A phenylalanine standing out from a loop, its aromatic ring offered to whatever approaches, is the landmark of this site. It belongs to an HTH araC/xylS-type domain-containing protein from Bacillales, a member of a family best known for DNA-binding transcription regulators. The binder is a small helical protein of 94 residues. Everything told here, structures and outcomes alike, is computed; nothing has been measured in an assay.

Target sequence: MNEIDQLAGRLPESLTVTVTHAQLRSGFPGWNRTELAPSFNRLYFIAEGEGSVIINGETYYPRPGQLMIMPAGSSQTTFTNPENPYTRYFCHFDAQVGEWPLFHASSKLYISDAGNPEEVQATFEELIHQFQSGGPFAGLRMQACLLNLLACCLEEGGYHDYLKDYMQFTERNKLNDVLRYIQEHLHEPIEIETLADLVHLHPNYFIPYFKKIMGVTPMHYVQRKRMEEAKRLLTYTDDSIADIADRLGMQLAHFSRQFKSHAGISPTAYRACTR

Starting binder sequence: MELTPEKEKLFDEEGAYLNGFVNWLLKKSKKMSIEDAAKDFLDNWYEEQEEEISEEDKKKKKKKISAGLRALKEDPSEENRRNLKITILLQVYT

This is the structural model for those sequences.
């Protein structure tokens, strides 16, 4: 078994996924975005219509029955024909293997024909239902749906190319030191200058470099990791909300606002729900 | 309805999209109320633009689009179709 097949078999051990938005756009003509570079991955299933996408300068023409992933941080230009507009099921999601994004910002568009389009559509319909009106286990059901859809994409699209690209960009990357430093210092103020010094770059060059590889800016990455750590502290400690914010290097009002944006509920409500 | 020369140029350039939006609204209004279709249009528009809009401003735009869609459904004339296109242009392109 080659190294890529071994990675595929180990994805369940270290893959973390989160759905942040899910929707159906039924024949809406207004999908004309120029050079967008979102901080999240986009997974799409095309049900009807026609158009094009440009990902990192390369043009694609998604067709009905296809699944596609637009990587976080990639340059994305999207177009639909207003006289035959796309009907598309989609979600926005994060996907990490350990500390690394599964789909990095310089990747090509991943696009494949769905092996079973009816099953893919039904899975998206369940995902969207759980996002809009799911009960207390909606998060688990959304993760299950997303994992199923990702497997469909990877199996049908020749997963070797995507996983090979993932392995090549993560191997011997200097950002490993930066990511380790961030994880080890979440409880302290983190300065961009310190991170840039780890890879011997001026901050002005470091920020674009980090975003090109990780799909988000360094401080957005730090903030996301702090929110993940905040969830852990809220669940497993009795520290006050103010102490948690302080330990994560944030003012309380900012922490509360960012946590609610990240988790959907206040820190106090989150603690009440997880105890 | 009368447009400035700048807006008349934009109206012509966006003609296919404006036509598509009118067709989309008509299709949606067969399955839901006129007001809900107009709201759904605005939700789709602002989500696709990744642009925030206050609920108060969205309600104002919804009323104008709803009025145009109602007029077109009651009298499917080229004039009412053009008026709805102009309303869409003025409410979301500007």
């Amino acid at each position: 078994m080659n190294e890529i097949d071994q990675l595929a078999g180990r994805l369940p051990e270290s893959l973390t996924v989160t759905v942040t938005h899910a929707q159906l756009r039924s024949g809406f003509p207004g999908w004309n975005r120029t050079e967008l570079a979102p901080s999240f991955n986009r997974l799409y299933f095309i049900a009807e219509g026609e158009g094009s996408v440009i990902i990192n300068g390369e043009t694609y023409y998604p067709r009905p029955g296809q699944l596609m992933i637009m990587p976080a941080g990639s340059s994305q230009t999207t177009f639909t024909n207003p006289e035959n507009p796309y009907t598309r099921y989609f979600c926005h999601f994060d996907a990490q293997v350990g500390e690394w994004p599964l789909f990095h910002a310089s990747s090509k568009l991943y696009i494949s024909d769905a092996g079973n389009p009816e099953e893919v559509q039904a899975t998206f319909e369940e995902l969207i239902h759980q996002f809009q009106s799911g009960g207390p286990f909606a998060g688990l059901r959304m993760q299950a749906c997303l994992l199923n859809l990702l497997a469909c994409c990877l199996e049908e699209g020749g997963y070797h190319d995507y996983l090979k690209d993932y392995m090549q960009f993560t191997e011997r990357n200097k950002l490993n030191d930066v990511l380790r430093y961030i994880q080890e210092h979440l409880h302290e103020p983190i300065e961009i200058e310190t991170l840039a010094d780890l890879v011997h770059l001026h901050p002005n060059y470091f920020i674009p470099y980090f975003k090109k590889i990780m799909g988000v800016t360094p401080m957005h990455y730090v903030q996301r990791k702090r929110m993940e750590e905040a969830k852990r502290l809220l669940t497993y400690t009795d520290d006050s909300i103010a102490d948690i914010a302080d330990r994560l290097g944030m003012q309380l009002a900012h922490f509360s606002r960012q946590f609610k944006s990240h988790a959907g509920i206040s820190p106090t409500a989150y603690r009440a729900c997880t105890r | 309805m009368e447009l400035t020369p700048e807006k008349e140029k934009l109206f012509d350039e966006e003609g296919a999209y404006l036509n598509g939006f009118v067709n989309w609204l008509l299709k949606k209004s067969k399955k839901m109320s006129i007001e809900d279709a107009a709201k759904d249009f605005l939700d789709n528009w602002y989500e696709e633009q990744e642009e925030e809009i206050s609920e108060e401003d969205k309600k104002k735009k919804k009323k104008k689009i709803s009025a145009g869609l109602r007029a077109l459904k009651e009298d499917p004339s080229e004039e009412n179709r053009r008026n709805l296109k102009i309303t869409i242009l003025l409410q979301v392109y500007t």

The landmark is the target's Phe28. Around it, the loop continues through Pro29, Gly30, Trp31, Asn32 and Arg33, while neighboring strands supply two more arginines, Arg25 and Arg88. The site therefore offers greasy, aromatic surface close to strong positive charge. Further along lie Leu36, Pro38 and Phe40, and on another side Phe79 and Pro82.

The starting binder meets this surface with two helices. From helix 1, Tyr17 packs against Asn32, Phe79 and Pro82, while Phe21 and Trp24 cover Phe28 and Pro29. From helix 2, Phe41 and Asn44 reach Phe28, and Glu47 and Glu48 form salt bridges with the target's arginines. Just past helix 2, Glu50 pairs with Arg42 and rests against Leu36. This is the first working design; a change replaces it only when the mutant is predicted to bind better.

## Ala16→Trp

Binder residue 16, on helix 1, changes from alanine to tryptophan. Should the binder carry Ala16→Trp, its predicted affinity for the target will hold steady. The working design stays as it was.

The original alanine only grazes the target's Pro82 and Glu83. The tryptophan packs against Asn81, Pro82 and Glu83, and adds a hydrogen bond to Glu83. Elsewhere, the binder's Glu47 gains a hydrogen bond to Gln23, but its Glu50 comes near Glu35, a like charge. That repulsion may offset some of the new contact, though the contacts alone do not settle why so large a side chain brings no gain.

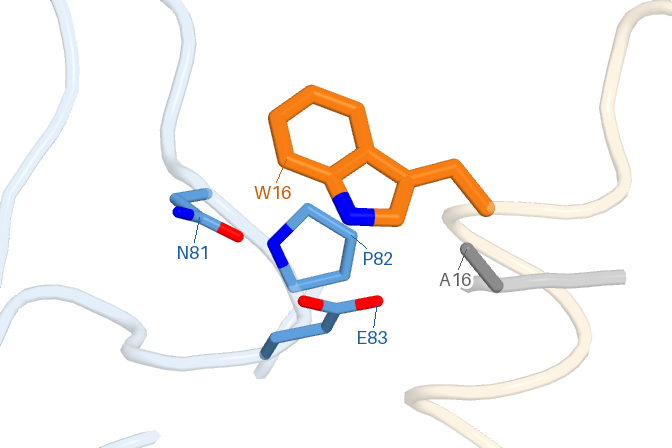
Ala16→Trp beside the target's Asn81, Pro82 and Glu83, with the old side chain in gray, the new one in orange and the target's residues in blue. Only one of the repeated predictions is pictured each time, with dashes for its possible hydrogen bonds; the description keeps to bonds found in a majority of the models.

## Tyr17→Ser

One turn of thought further along helix 1, tyrosine 17 of the binder becomes serine. The Tyr17→Ser mutant, set against the working design, is predicted to be an equivalent binder of the target. The tyrosine is kept.

The tyrosine packs against the target's Asn32, Phe79 and Pro82. Serine gives up that broad contact and makes a hydrogen bond to Asn32 instead, while the binder's Glu47 gains one to Gln23. The new polar contacts possibly compensate for the lost aromatic surface.

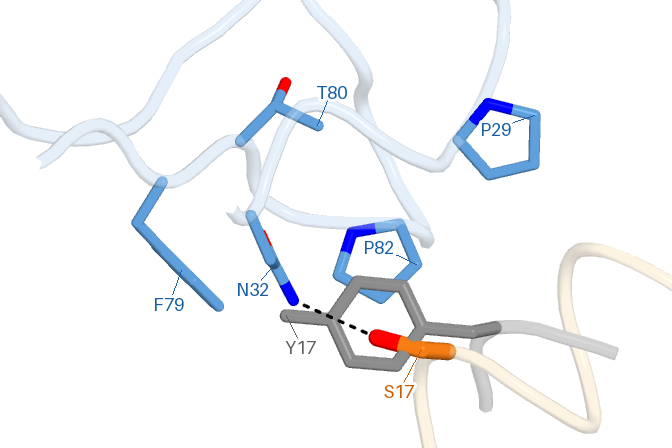
Tyr17→Ser, shown with the target's Pro29, Asn32, Phe79, Thr80 and Pro82.

## Glu47→Lys

On helix 2, the binder's glutamate 47 changes to lysine, which reverses its charge. Here is the call for Glu47→Lys: predicted binding is flat. The glutamate remains in the working design.

Glu47 forms a salt bridge with the target's Arg25. Lysine cannot, since both side chains are positive, and it merely brushes His21, Gln23 and Arg25. Other binder residues pick up contacts: Glu14 forms a salt bridge with Arg33, Tyr17 packs against Arg33, and Glu48 packs against Trp31. These gains may balance the lost charge pairing.

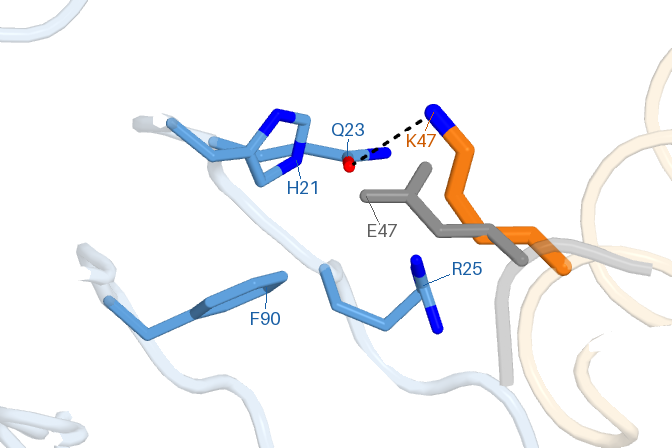
Glu47→Lys near the target's His21, Gln23, Arg25 and Phe90.

## Gln49→Ala

Near the end of helix 2, the binder's glutamine 49 is cut back to alanine. Against the working design, the Gln49→Ala mutant is predicted to tie on affinity. The change is not carried forward.

The glutamine has only a glancing contact with the target's Gly30, and the alanine has no lasting contact at all. With so little to lose, a level result is unsurprising. The binder's Glu50 also moves close to Glu35, an unhelpful meeting of negative charges that does not visibly cost the mutant.

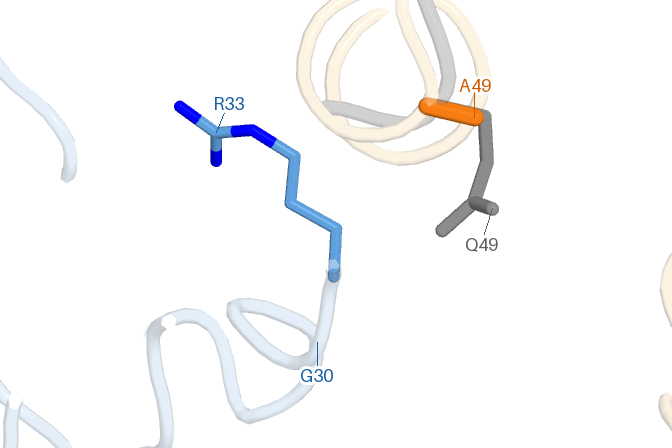
Gln49→Ala, with the target's Gly30 and Arg33.

## Asn44→Thr

The binder's asparagine 44, in the middle of the helix 2 contact surface, changes to threonine. The effect of Asn44→Thr on predicted binding is favorable, a plain improvement. Threonine 44 enters the working design.

Asparagine packs against the target's Arg25 and Phe28 and also hydrogen-bonds to Arg25. Threonine keeps the packing but loses the hydrogen bond, and Glu50 again sits near Glu35. By count of contacts this looks like a loss, so the contacts do not explain the gain. One possibility is that threonine, with its methyl group, is the less polar neighbor for Phe28.

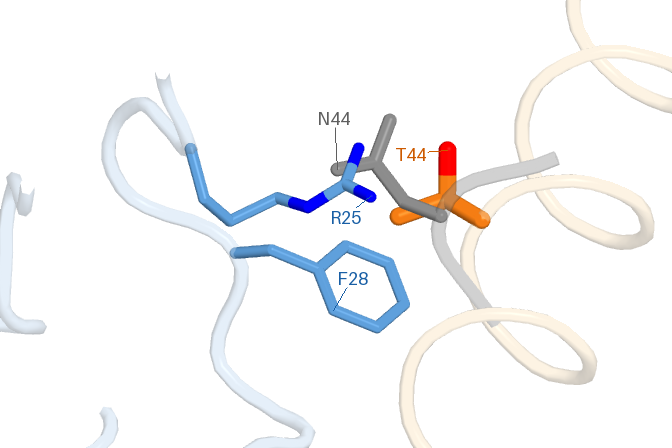
Asn44→Thr against the target's Arg25 and Phe28.

## Phe21→Leu

On helix 1, the binder's phenylalanine 21 becomes leucine. Phe21→Leu in the binder: likely on par with the working design, by prediction. The phenylalanine stays.

The aromatic side chain packs against the target's Phe28, Pro29 and Gly30. Leucine, smaller but still hydrophobic, keeps Phe28 and Pro29 and lets go of Gly30. Preserving the greasy character of the position probably preserves most of its value.

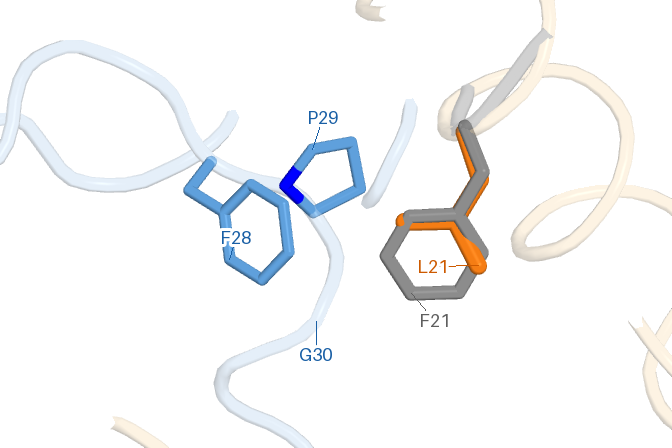
Phe21→Leu over the target's Phe28, Pro29 and Gly30, with the old binder laid onto the new pose.

## Glu48→Arg

The binder's glutamate 48, on helix 2, changes to arginine. Should the binder carry Glu48→Arg, its predicted affinity for the target will fall, and by a large margin. The glutamate is retained.

Glu48 forms salt bridges with two target arginines, Arg25 and Arg88, and packs against Arg25 and Phe28. With arginine in its place, the model finds no placement it can trust, so there are no new contacts to read. The likely reason is charge: a positive side chain now faces a positive patch.

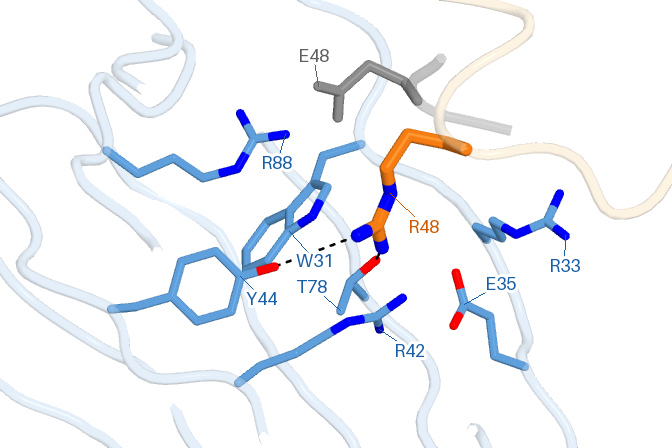
Glu48→Arg, with the target's Trp31, Arg33, Glu35, Arg42, Tyr44, Thr78 and Arg88.

## Gly20→Tyr

Glycine 20, on the binder's helix 1, is replaced by tyrosine. The Gly20→Tyr mutant, set against the working design, is predicted to be a weaker binder of the target. Glycine is kept.

The glycine lies close to the target's Pro29 and Pro82 but makes only slight contact. For the tyrosine, the predicted pose is too uncertain to interpret. A bulky ring introduced where the two surfaces already run close together may well have no room.

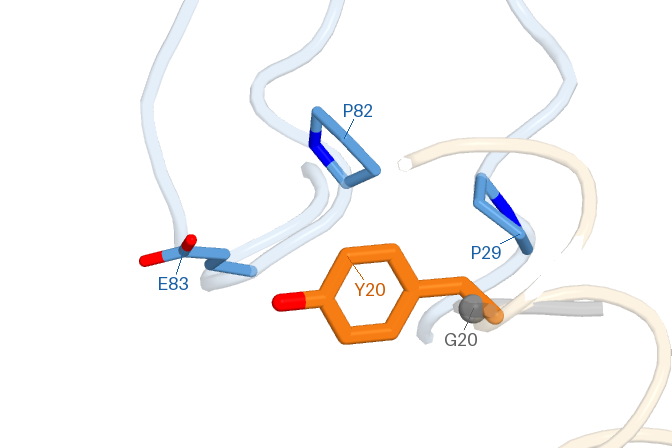
Gly20→Tyr near the target's Pro29, Pro82 and Glu83.

## Phe21→Met

Position 21 of the binder is changed again, this time from phenylalanine to methionine. Here is the call for Phe21→Met: predicted binding is flat. The working design is unchanged.

Phenylalanine touches the target's Phe28, Pro29 and Gly30, whereas methionine packs against Pro29 alone. As with leucine, the replacement is hydrophobic, which may be why the reduced contact is tolerated.

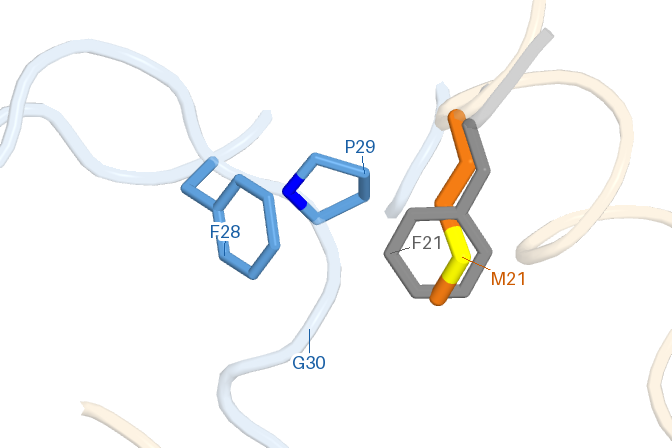
Phe21→Met beside the target's Phe28, Pro29 and Gly30.

## Glu47→Ala

The binder's glutamate 47 now changes to alanine, which removes its charge rather than reversing it. Against the working design, the Glu47→Ala mutant is predicted to tie on affinity. Glutamate stays in place.

The salt bridge with the target's Arg25 disappears, and alanine keeps only a light touch on that arginine. Since the binder's Glu48 also pairs with Arg25 in the working design, the contribution of Glu47 may be partly redundant.

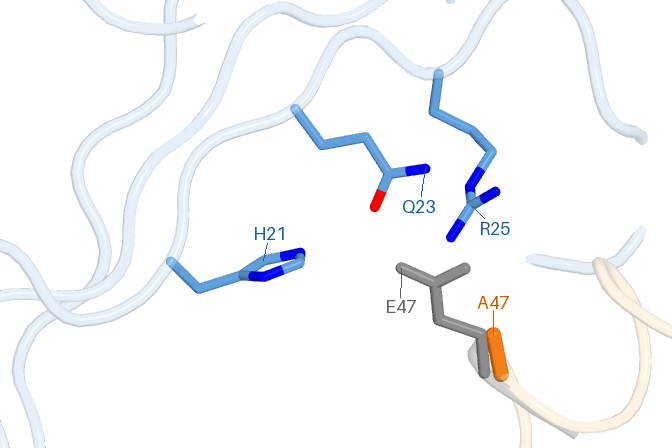
Glu47→Ala, with the target's His21, Gln23 and Arg25.

## Glu47→Ser

At the same binder position, glutamate 47 changes to serine. The effect of Glu47→Ser on predicted binding is neutral. The working design keeps its glutamate.

Serine exchanges the salt bridge with the target's Arg25 for a hydrogen bond to the same residue. Lysine, alanine and serine all leave the prediction level here, which suggests that this position tolerates a change of charge and size.

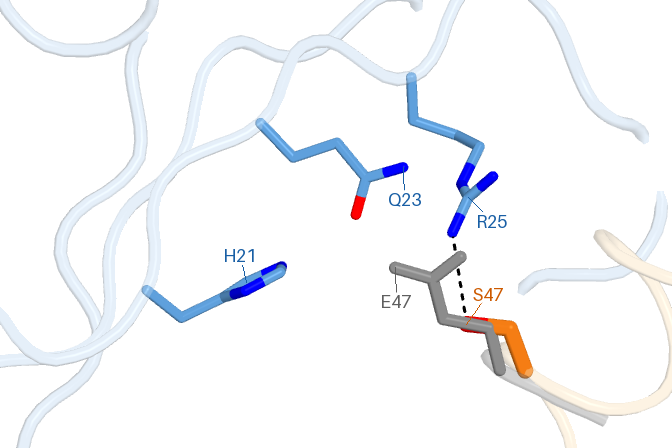
Glu47→Ser facing the target's His21, Gln23 and Arg25.

## Thr44→Trp

The binder's threonine 44, itself an earlier change, becomes tryptophan. Thr44→Trp in the binder: likely a much poorer binder than the working design, by prediction. The threonine stays.

Threonine packs neatly against the target's Arg25 and Phe28. The tryptophan mutant yields no pose firm enough to describe. Tryptophan is aromatic and might seem a partner for Phe28, but its size is the probable obstacle at a spot where a small side chain already makes close contact.

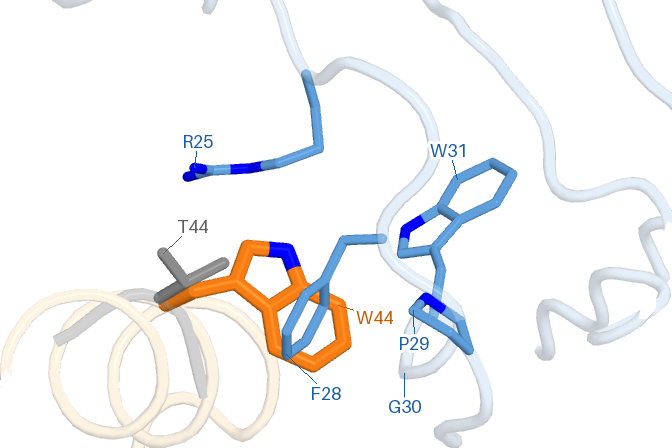
Thr44→Trp laid onto the earlier design's pose, with the target's Arg25, Phe28, Pro29, Gly30 and Trp31.

## Glu48→His

Glutamate 48 of the binder changes to histidine. Should the binder carry Glu48→His, its predicted affinity for the target will hold steady. The change is not adopted.

The glutamate's salt bridges with the target's Arg25 and Arg88 are gone. Histidine instead packs against Phe28 and Trp31, and hydrogen-bonds to Arg88 and to the backbone of Gly30. Other contacts trade places: Glu14 gains a salt bridge with Arg33 as Glu50 loses its own, Tyr17 swaps a hydrogen bond to Asn32 for packing against Gly30 and Arg33, and Trp45 leaves Phe28. Histidine's aromatic ring and hydrogen bonds plausibly make up for the lost charge, as arginine's did not.

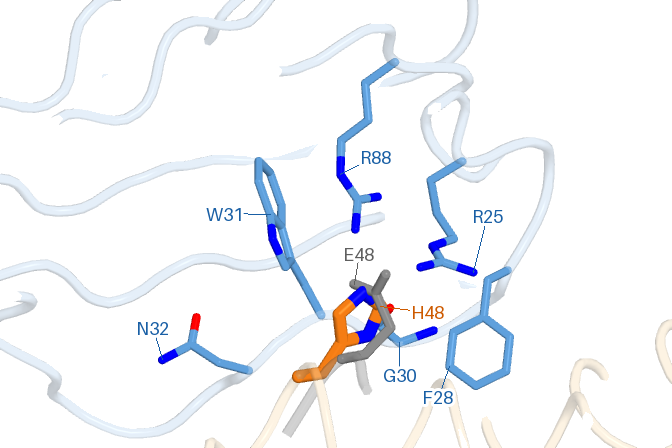
Glu48→His, with the target's Arg25, Phe28, Gly30, Trp31, Asn32 and Arg88.

## Phe41→Arg

On helix 2, the binder's phenylalanine 41 changes to arginine. The Phe41→Arg mutant, set against the working design, is predicted to be a far weaker binder of the target. Phenylalanine is kept.

Phe41 packs against the target's Phe28, ring meeting ring. For the arginine, no reliable pose emerges. A charged side chain is a poor substitute for a hydrophobic one against an aromatic residue, and the nearby Arg25 may add repulsion.

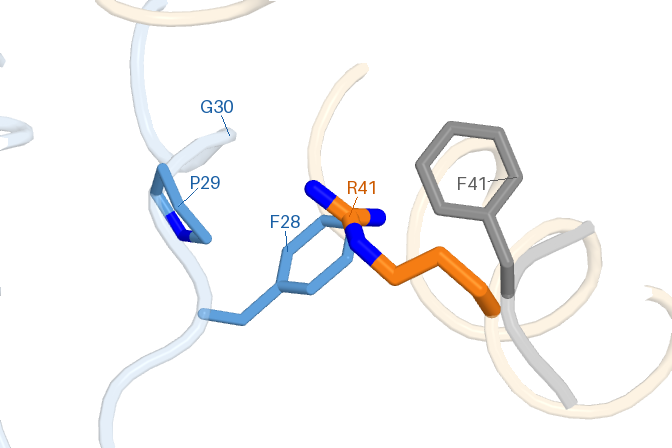
Phe41→Arg laid onto the earlier design's pose, with the target's Phe28, Pro29 and Gly30.

## Gln49→Lys

The binder's glutamine 49 changes to lysine. Here is the call for Gln49→Lys: predicted binding is up, by a plain margin. Lysine 49 joins threonine 44 in the working design.

In the current design, the glutamine hydrogen-bonds to the backbone of the target's Gly30. Lysine drops that bond and makes only light contact with Asn32. Nothing in these contacts accounts for the improvement, and the reason is best left open.

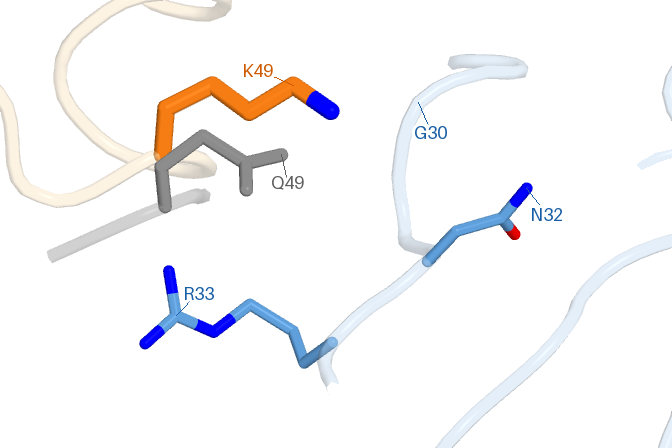
Gln49→Lys near the target's Gly30, Asn32 and Arg33.

## Glu50→Leu

In the loop after helix 2, the binder's glutamate 50 changes to leucine. Against the working design, the Glu50→Leu mutant is predicted to win on affinity, and by a large margin. Leucine 50 is carried forward.

The glutamate packs against the target's Arg33 and forms a salt bridge with it. Leucine leaves Arg33 and packs against Leu36, Pro38 and Phe40, a hydrophobic cluster that suits it far better than a charge would; this is the likely source of the gain. The binder's Glu14 takes up the salt bridge with Arg33. Tyr17 packs there too and hydrogen-bonds to the backbone of Thr80, giving up Asn32, while Trp24 loses a hydrogen bond to the backbone of Ser26.

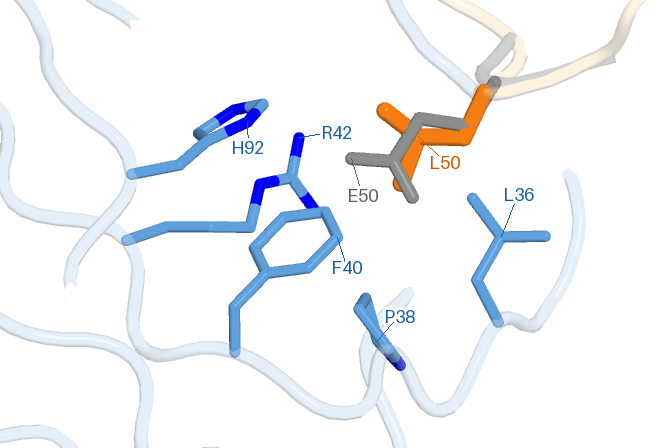
Glu50→Leu among the target's Leu36, Pro38, Phe40, Arg42 and His92, with the old binder laid onto the new pose.

## Phe21→Trp

The binder's phenylalanine 21 changes to tryptophan. The effect of Phe21→Trp on predicted binding is detrimental, a plain loss. The phenylalanine stays.

Both side chains pack against the target's Phe28, Pro29 and Gly30, so the direct contacts do not reveal the cost. The surroundings do shift: Glu14 exchanges its salt bridge with Arg33 for a hydrogen bond to Asn32, Tyr17 leaves Pro29 and Arg33 for Asn32, and Trp24 reaches Arg25. The larger ring may be disturbing its neighbors.

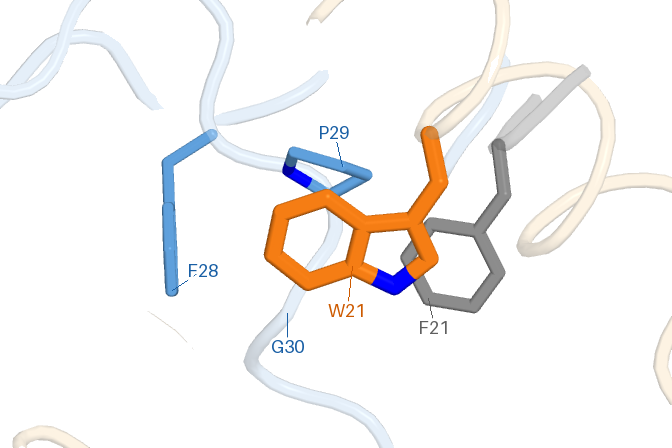
Phe21→Trp over the target's Phe28, Pro29 and Gly30.

## The final design

The best design overall is the one carrying Asn44→Thr, Gln49→Lys and Glu50→Leu, and it is predicted to bind far better than the starting binder.

Final binder sequence: MELTPEKEKLFDEEGAYLNGFVNWLLKKSKKMSIEDAAKDFLDTWYEEKLEEISEEDKKKKKKKISAGLRALKEDPSEENRRNLKITILLQVYT

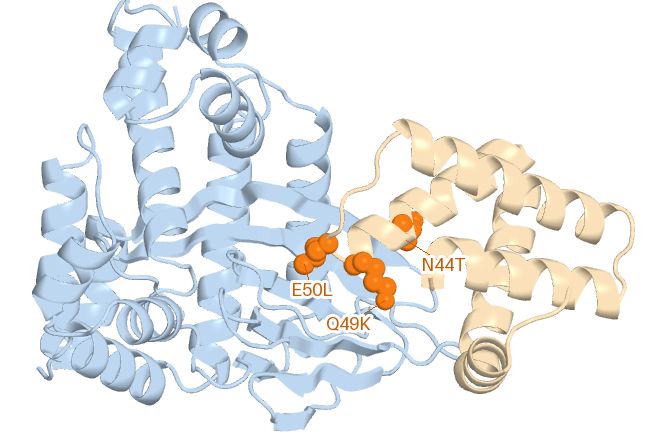
The whole final complex, with the target in pale blue, the binder in pale orange and the side chains that differ from the start as orange spheres.

## What this target wants from a binder

The predictions favor a hydrophobic grip on the target's Phe28 and its loop. In the final model, the binder's Phe21, Trp24, Phe41, Thr44 and Trp45 all meet Phe28. Position 41 should not be given an arginine. Position 21 accepts leucine or methionine but loses with tryptophan, so it wants a hydrophobic side chain of moderate size. Position 44 favors small threonine over asparagine, and tryptophan there is strongly disfavored. Trp24 and Trp45 were never changed, so their importance is only suggested by their contacts.

The target's arginines call for acidic or hydrogen-bonding partners. Position 48 matters most: glutamate pairs with Arg25 and Arg88, histidine is an equal alternative, and arginine is to be avoided. Glu47 also pairs with Arg25, yet it can be replaced without predicted loss.

The largest predicted gain comes at position 50, where leucine reaches Leu36, Pro38 and Phe40. A hydrophobic side chain belongs there, even at the cost of a salt bridge. Lysine at position 49 is favored for reasons the contacts leave unclear, although the final model shows it hydrogen-bonding to the backbone of Asn32.

At the edge, more bulk is no guarantee of more affinity. Tryptophan at position 16 adds contacts without predicted benefit, serine at position 17 costs nothing in the starting design, and tyrosine at position 20 is predicted to do harm. The computed picture favors filling the hydrophobic cluster, keeping acid near the arginines, and leaving the tight places small.